# A nanobody against the helix and strand of an EthD domain

The binder covers a surface of an Actinomycetes EthD domain-containing protein where a helical stretch, rich in small side chains, lies beside a strand with backbone groups available for hydrogen bonding.

Target sequence: MYRIVVNYHHPEDPQAFLEYYRTTHAPLAKNLSGLSNYTWGVAESLDGSQPPYFVSAVLDWPSKEAALADLGSAEGQAASADMANFAQAGASMYALDLETVV

Starting nanobody: EVQLVESGGGVVQPGRSLRLSCAASGFTISEYWTHWVRQAPGKGLEWIGNIDYDGDTNYNPSLKSLVTISRDDSTNTLYLQMNSLRAEDTAIYYCARWTIFTSPDYPIEFYWGKGTLVTVSS

Folding the sequences together gives this model.
Amino acid sequence: MYRIVVNYHHPEDPQAFLEYYRTTHAPLAKNLSGLSNYTWGVAESLDGSQPPYFVSAVLDWPSKEAALADLGSAEGQAASADMANFAQAGASMYALDLETVV
Amino acid sequence: EVQLVESGGGVVQPGRSLRLSCAASGFTISEYWTHWVRQAPGKGLEWIGNIDYDGDTNYNPSLKSLVTISRDDSTNTLYLQMNSLRAEDTAIYYCARWTIFTSPDYPIEFYWGKGTLVTVSS
């Protein structure tokens, strides 16, 4: 199982970000045909402080090869380009080759 | 300093063709993913397509039959050929450099040109 985490930085207008993400970006990014799972949420620090990111998105594929194929595809490039419409504060991402415990 | 400068925009009649240029400086264009993006009046940004460091192109499926992206490595220049232009193709056209193949130490960074206006009008 291969996971990519996308961490979106805090935007100038959080409500506009969430509206666009929910109604436009997530439906567009869902078109990555190799996805096993795709979830996102507003970040929260367990101590009540401001978290380092505003939203994290978590995307899962069966393999690294499937993930790279989707990211390099026209659908993946269109999804990355769409970030310019809502993620002006930037984003960072990293990947994991998951080990399953349960 | 990374710079991208678009040119070739202007007023054109419907049905005509137009080629836009993007002069890159501060980096070698063949070593990066570069993109064309447009923004129609009152609309969000629409991705047109890209070319990767191997010269492979990807296009927005809705525009694929109308556009061609190419690159001249000797002049460090990216091109957008547009055919059969329509009034809805009126937009500011931007070239850009970004990649999603990043790490926590190298976040996604967008480098934009200033844009060139294309107006399709009779």

Every structure and outcome here is a computed prediction, with no laboratory measurement behind it. Numbering runs sequentially along each chain and follows no antibody scheme. Residues belong to the binder unless labelled as the target's.

At the start, W33, W47 and N50 surround target Q77, while framework residues L45 and W112 cover target A84. In CDR3, W98 hydrogen-bonds to target S80, I100 and F101 rest on target L71, and I108 pairs its backbone with target A91. Each variant is made from the best design so far, the incumbent, and compared with it.

## CDR3 along the strand

Against the target, the D52→Q/Y106→G/P107→E form is predicted to perform better than the starting design, and it becomes the incumbent. Where Y106 makes no steady contact, G106 forms a backbone hydrogen bond with target M93. P107 only grazes the strand, whereas E107 lies against target S92 and hydrogen-bonds to target H9. Q52 just reaches target G72, and both W33 and I108 gain packing. Extended backbone pairing is a plausible cause, although no mutation is tested alone.

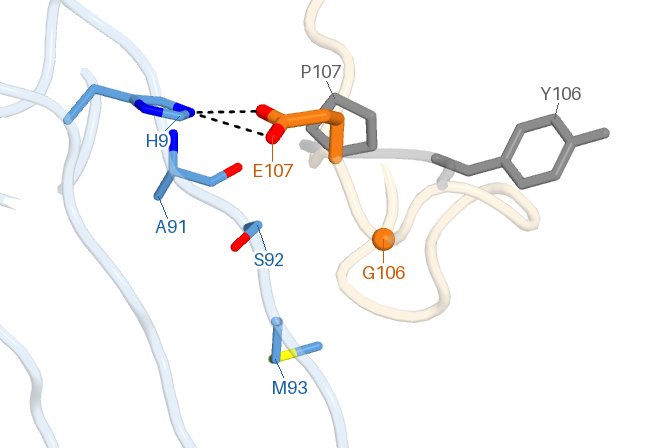
P107→E and Y106→G beside target H9, A91, S92 and M93, with old side chains gray, new ones orange and target residues blue. Only one of the repeated predictions is pictured each time, with dashes for its possible hydrogen bonds; a bond that most other predictions lack is treated as absent in the text.

## The three CDRs around the helical face

With H35→Y/N58→L present, the binder's hold is expected to loosen, so the incumbent stays. Y35 hydrogen-bonds to target Q77, which H35 hardly reaches. L58 spreads over target S73, A74 and Q77, but its side chain cannot reproduce the hydrogen bond from N58 to the backbone of target G72. W98 also loses its bond to target S80. The new contacts apparently fail to repay these polar losses.

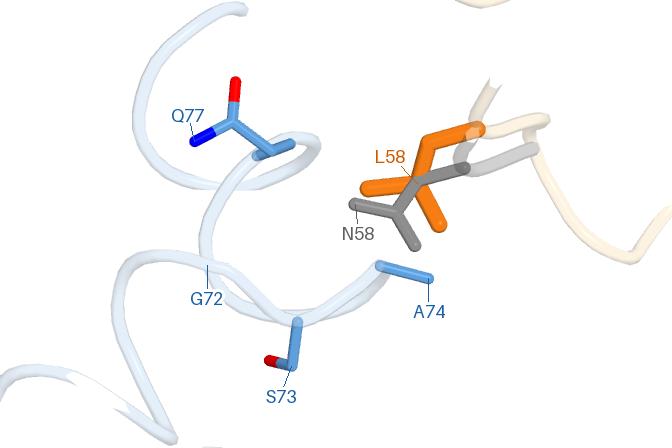
N58→L with target G72, S73, A74 and Q77.

The W98→I/G106→Y/F110→M variant loses predicted affinity and is set aside. I98 still meets target A81 but lacks the indole NH that bonds to target S80. M110 settles onto target M83, while I100 and F101 lose contact with target L71 and L68, respectively. Y106 keeps the backbone bond to target M93, so that bond does not require glycine.

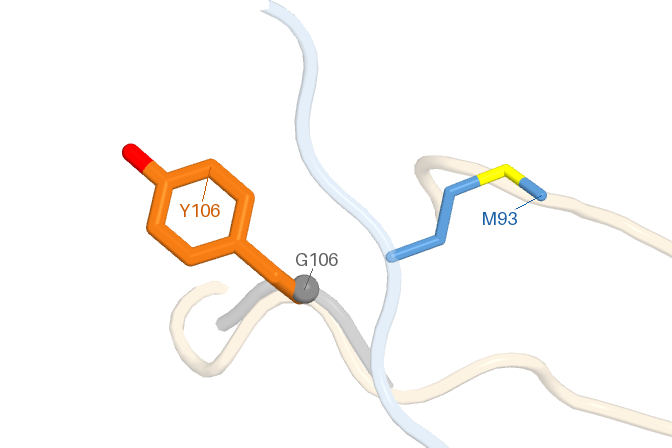
G106→Y with target M93.

Modelled binding drops sharply with H35→Y/N58→G/I100→V, which is discarded. In the incumbent, N58 engages target G72 and A74, and I100 spans target L71, S80 and M93. The variant shortens both side chains and enlarges residue 35, but it cannot be placed reliably on the target, leaving the cause open.

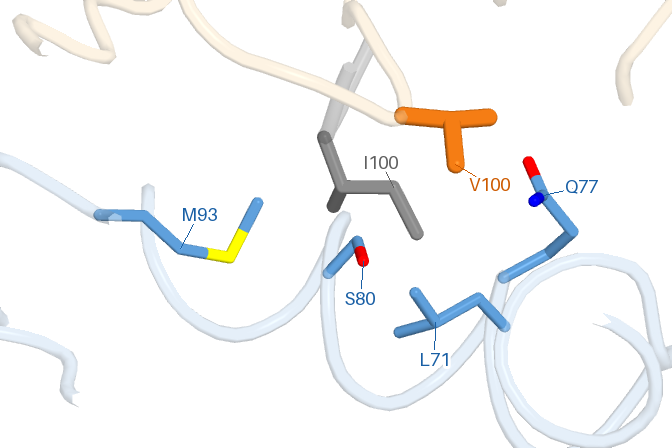
I100→V with target L71, Q77, S80 and M93.

By the model's reckoning, Y53→D is a stronger binder than the incumbent, and it is carried forward. Neither residue at this CDR2 position contacts the target steadily. Elsewhere, E107 gains packing against target H9, while I100 loses target M93 and F101 loses target L68. These shifts do not explain the improvement.

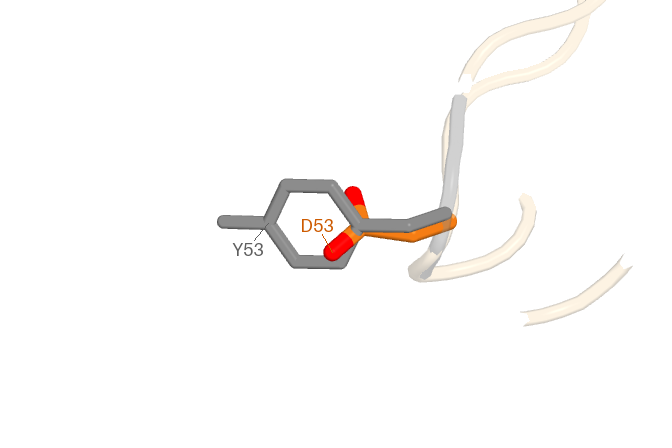
Y53→D, with no target residue close enough to be drawn.

With D56→S/W98→L/T102→I, computed binding comes out far weaker, and the incumbent stands. Beforehand, W98 covers target S80 and A81, T102 touches target M93, and D56 has no steady partner. No dependable complex emerges for the variant. Losing the aromatic ring at 98 may contribute, as it may with isoleucine, but other mutations accompany both substitutions.

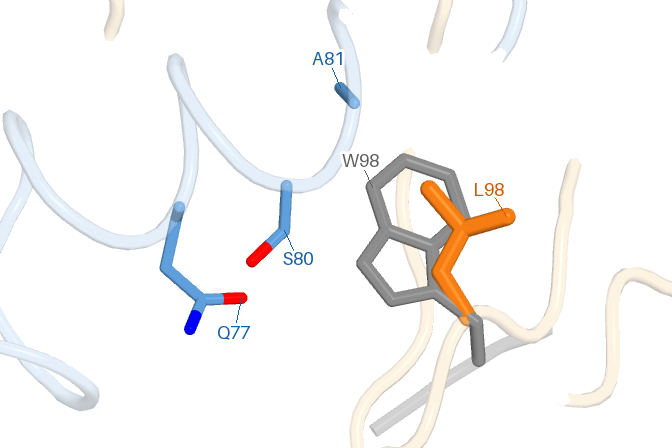
W98→L with target Q77, S80 and A81.

The W33→R/T102→L form is predicted to perform far worse than the incumbent and is dropped. W33 lies across target G72 and Q77, whereas R33 merely brushes the latter. L102 gives up the contact with target M93, and N58 loses both its hydrogen bond and its packing. New contacts from L45, I100 and F101 do not compensate. A flexible, charged arginine is probably a poor substitute for a flat ring over glycine.

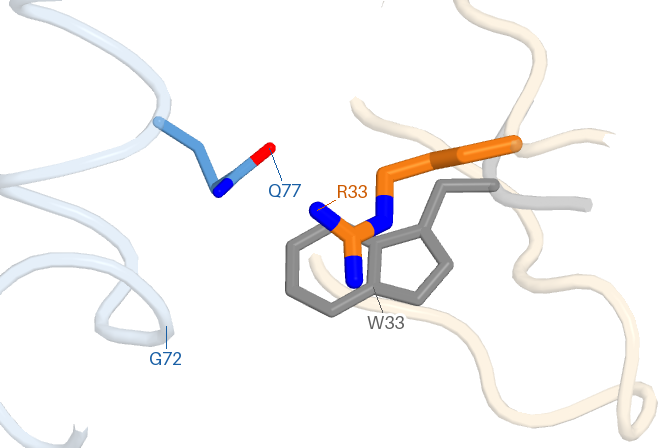
W33→R with target G72 and Q77.

With W98→F, the binder's grip is expected to hold about steady, and the incumbent keeps tryptophan. Phenylalanine covers the same target residues, S80 and A81. Since its side chain cannot donate a hydrogen bond, aromatic packing appears sufficient here.

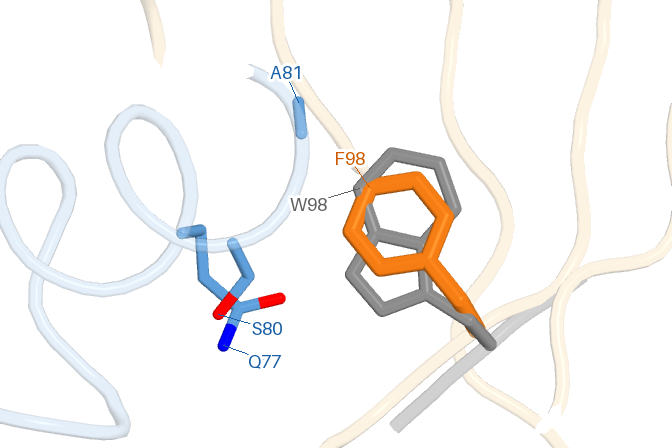
W98→F with target Q77, S80 and A81.

The W98→K/I100→N variant suffers a large loss of predicted affinity and is not kept. Its placement is too uncertain to assign contacts. Charged and polar groups replace the side chains that cover target S80, A81 and L71, and the cost of burying them is a likely explanation.

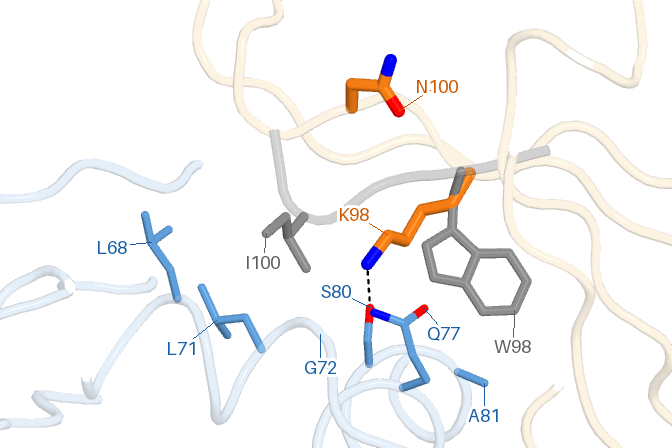
W98→K and I100→N with target L68, L71, G72, Q77, S80 and A81.

## The strand edge and the CDR1 contacts

Computed binding falls steeply with E107→T/I108→S, leaving the incumbent in place. E107 ordinarily bonds to target H9, and I108 nestles among target M83, A91 and M93. The variant yields no trustworthy arrangement. Threonine may be too short to reach the histidine, and serine too small and polar to fill the space between the methionines.

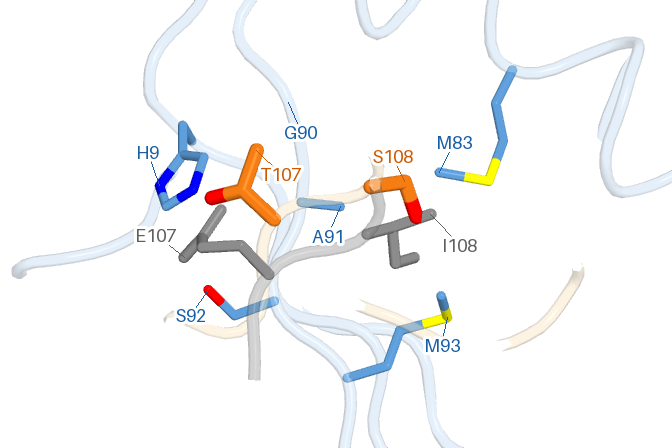
E107→T and I108→S with target H9, M83, G90, A91, S92 and M93.

The model rates W33→S a weaker binder than the incumbent, so W33 stays. Serine makes no steady contact where tryptophan covers target G72 and Q77, and contact with target M93 passes from T102 to I100. This single mutation supports the inference that the broad ring supplies useful packing against the helix.

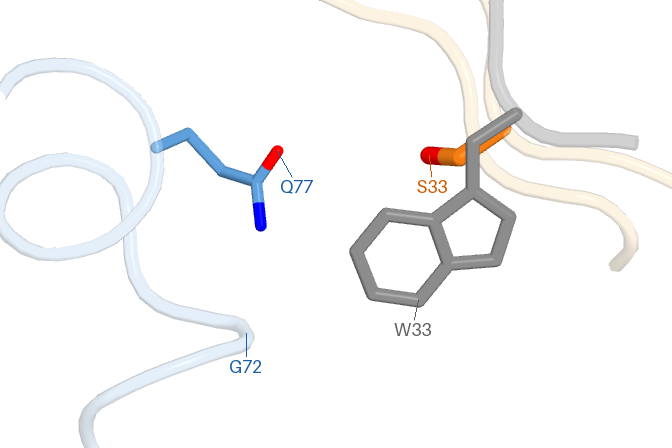
W33→S with target G72 and Q77.

With H35→Y/N58→Q/G106→W, predicted binding comes out far weaker, and the variant is discarded. It alters the residues bonded to target G72 and M93, but without a reliable structure the fate of those bonds is unknown. Tyrosine at 35 again arrives with a replacement of N58, so their effects cannot be separated.

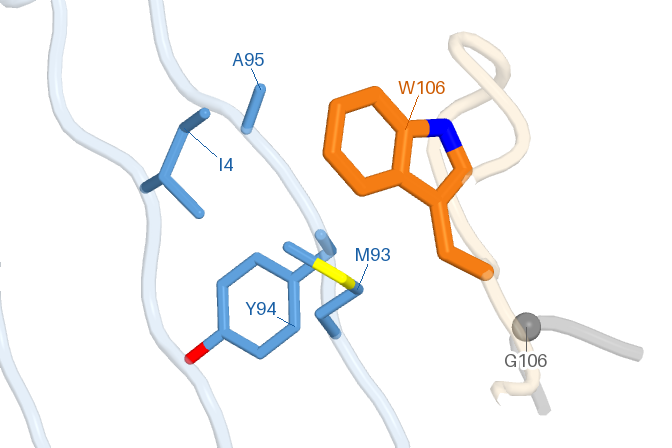
G106→W with target I4, M93, Y94 and A95.

## The hydrophobic patch and the CDR2 rim

The I100→V form performs on a par with the incumbent in the prediction and is not adopted. Valine retains target L71 and adds target M93. F101 gains target L68 and L71, while E107 loses packing against target H9. This tolerance suggests that the earlier loss with H35→Y/N58→G/I100→V stems from position 35 or 58, although the incumbent has since changed.

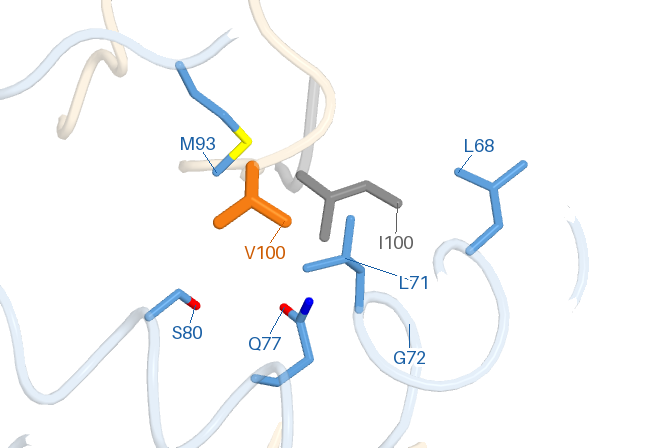
I100→V with target L68, L71, G72, Q77, S80 and M93.

With Y59→S present, the modelled hold stays much the same, and the incumbent is retained. Both residues only skim target A74, so the ring seems to contribute little at this rim.

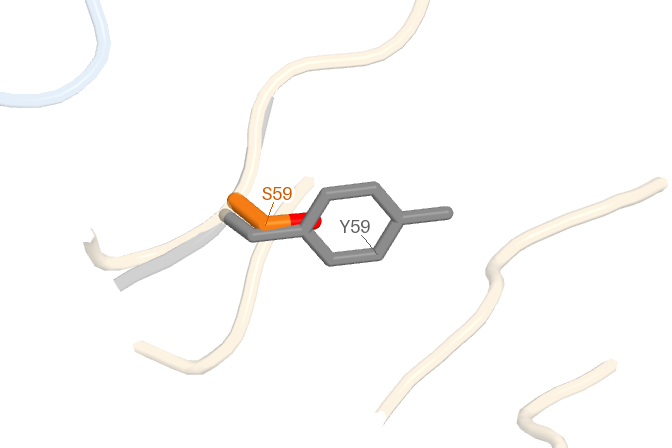
Y59→S, with no target residue near enough to be shown.

The T99→D/I100→M variant gains predicted affinity and becomes the incumbent. Residue 99 has no steady target contact in either form. M100 trades target L71 for target S80 and M93, F101 takes up target L68 and L71, and T102 leaves target M93. Flexible methionine may bridge helix and strand while letting F101 cover the leucines, but an indirect contribution from D99 cannot be excluded.

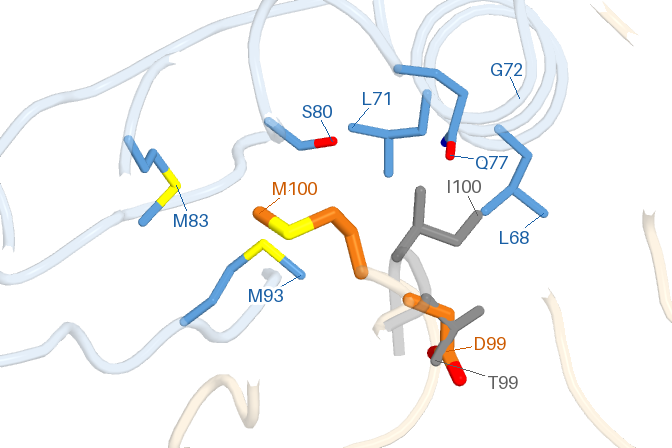
T99→D and I100→M with target L68, L71, G72, Q77, S80, M83 and M93.

Predicted binding goes down greatly with H35→F/I108→L, which is not carried forward. In the incumbent, H35 lightly touches target Q77, and I108 sits against target M83, A91 and M93. The variant has no credible docked arrangement. Crowding at 35 or altered branching at 108 could be responsible.

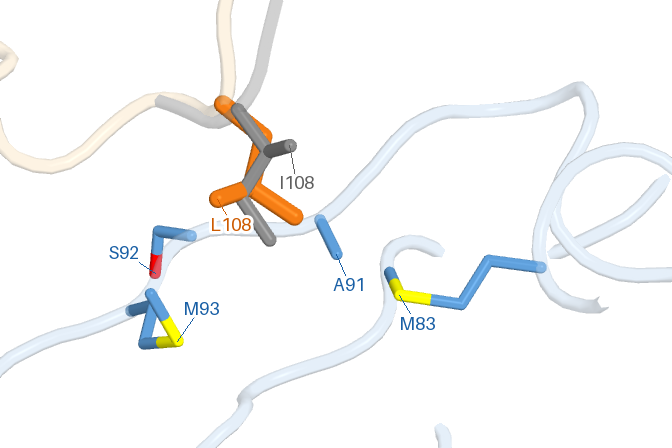
I108→L with target M83, A91, S92 and M93.

## The whole interface

The best design carries D52→Q/Y53→D/T99→D/I100→M/Y106→G/P107→E. It is predicted to bind far better than the starting nanobody, and its interface is modelled with confidence.

Final sequence: EVQLVESGGGVVQPGRSLRLSCAASGFTISEYWTHWVRQAPGKGLEWIGNIQDDGDTNYNPSLKSLVTISRDDSTNTLYLQMNSLRAEDTAIYYCARWDMFTSPDGEIEFYWGKGTLVTVSS

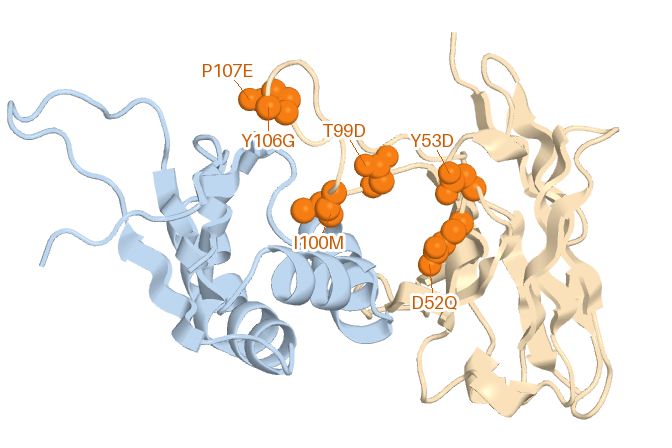
The final complex, with the target pale blue, the binder pale orange and side chains that differ from the start as orange spheres.

On the helical face, the predictions favor broad aromatic rings over small target residues: tryptophan at 33, and tryptophan or phenylalanine at 98. N50 and N58 supply hydrogen bonds, and framework residues L45, W47 and W112 add packing, though of these only N58 is varied. Between helix and strand, they favor a hydrophobic residue at 100 beside F101, with methionine faring best in combination with D99.

Along the strand, the favored arrangement pairs the backbones of 106 and 108 with target M93 and A91, places glutamate at 107 toward target H9, and keeps isoleucine at 108. Aspartate at 53 helps without a steady contact. The predictions argue against shrinking W33 and, less directly because the mutations come in groups, against nonaromatic residues at 98, polar residues at 100 or 108, larger rings at 35 and replacing N58.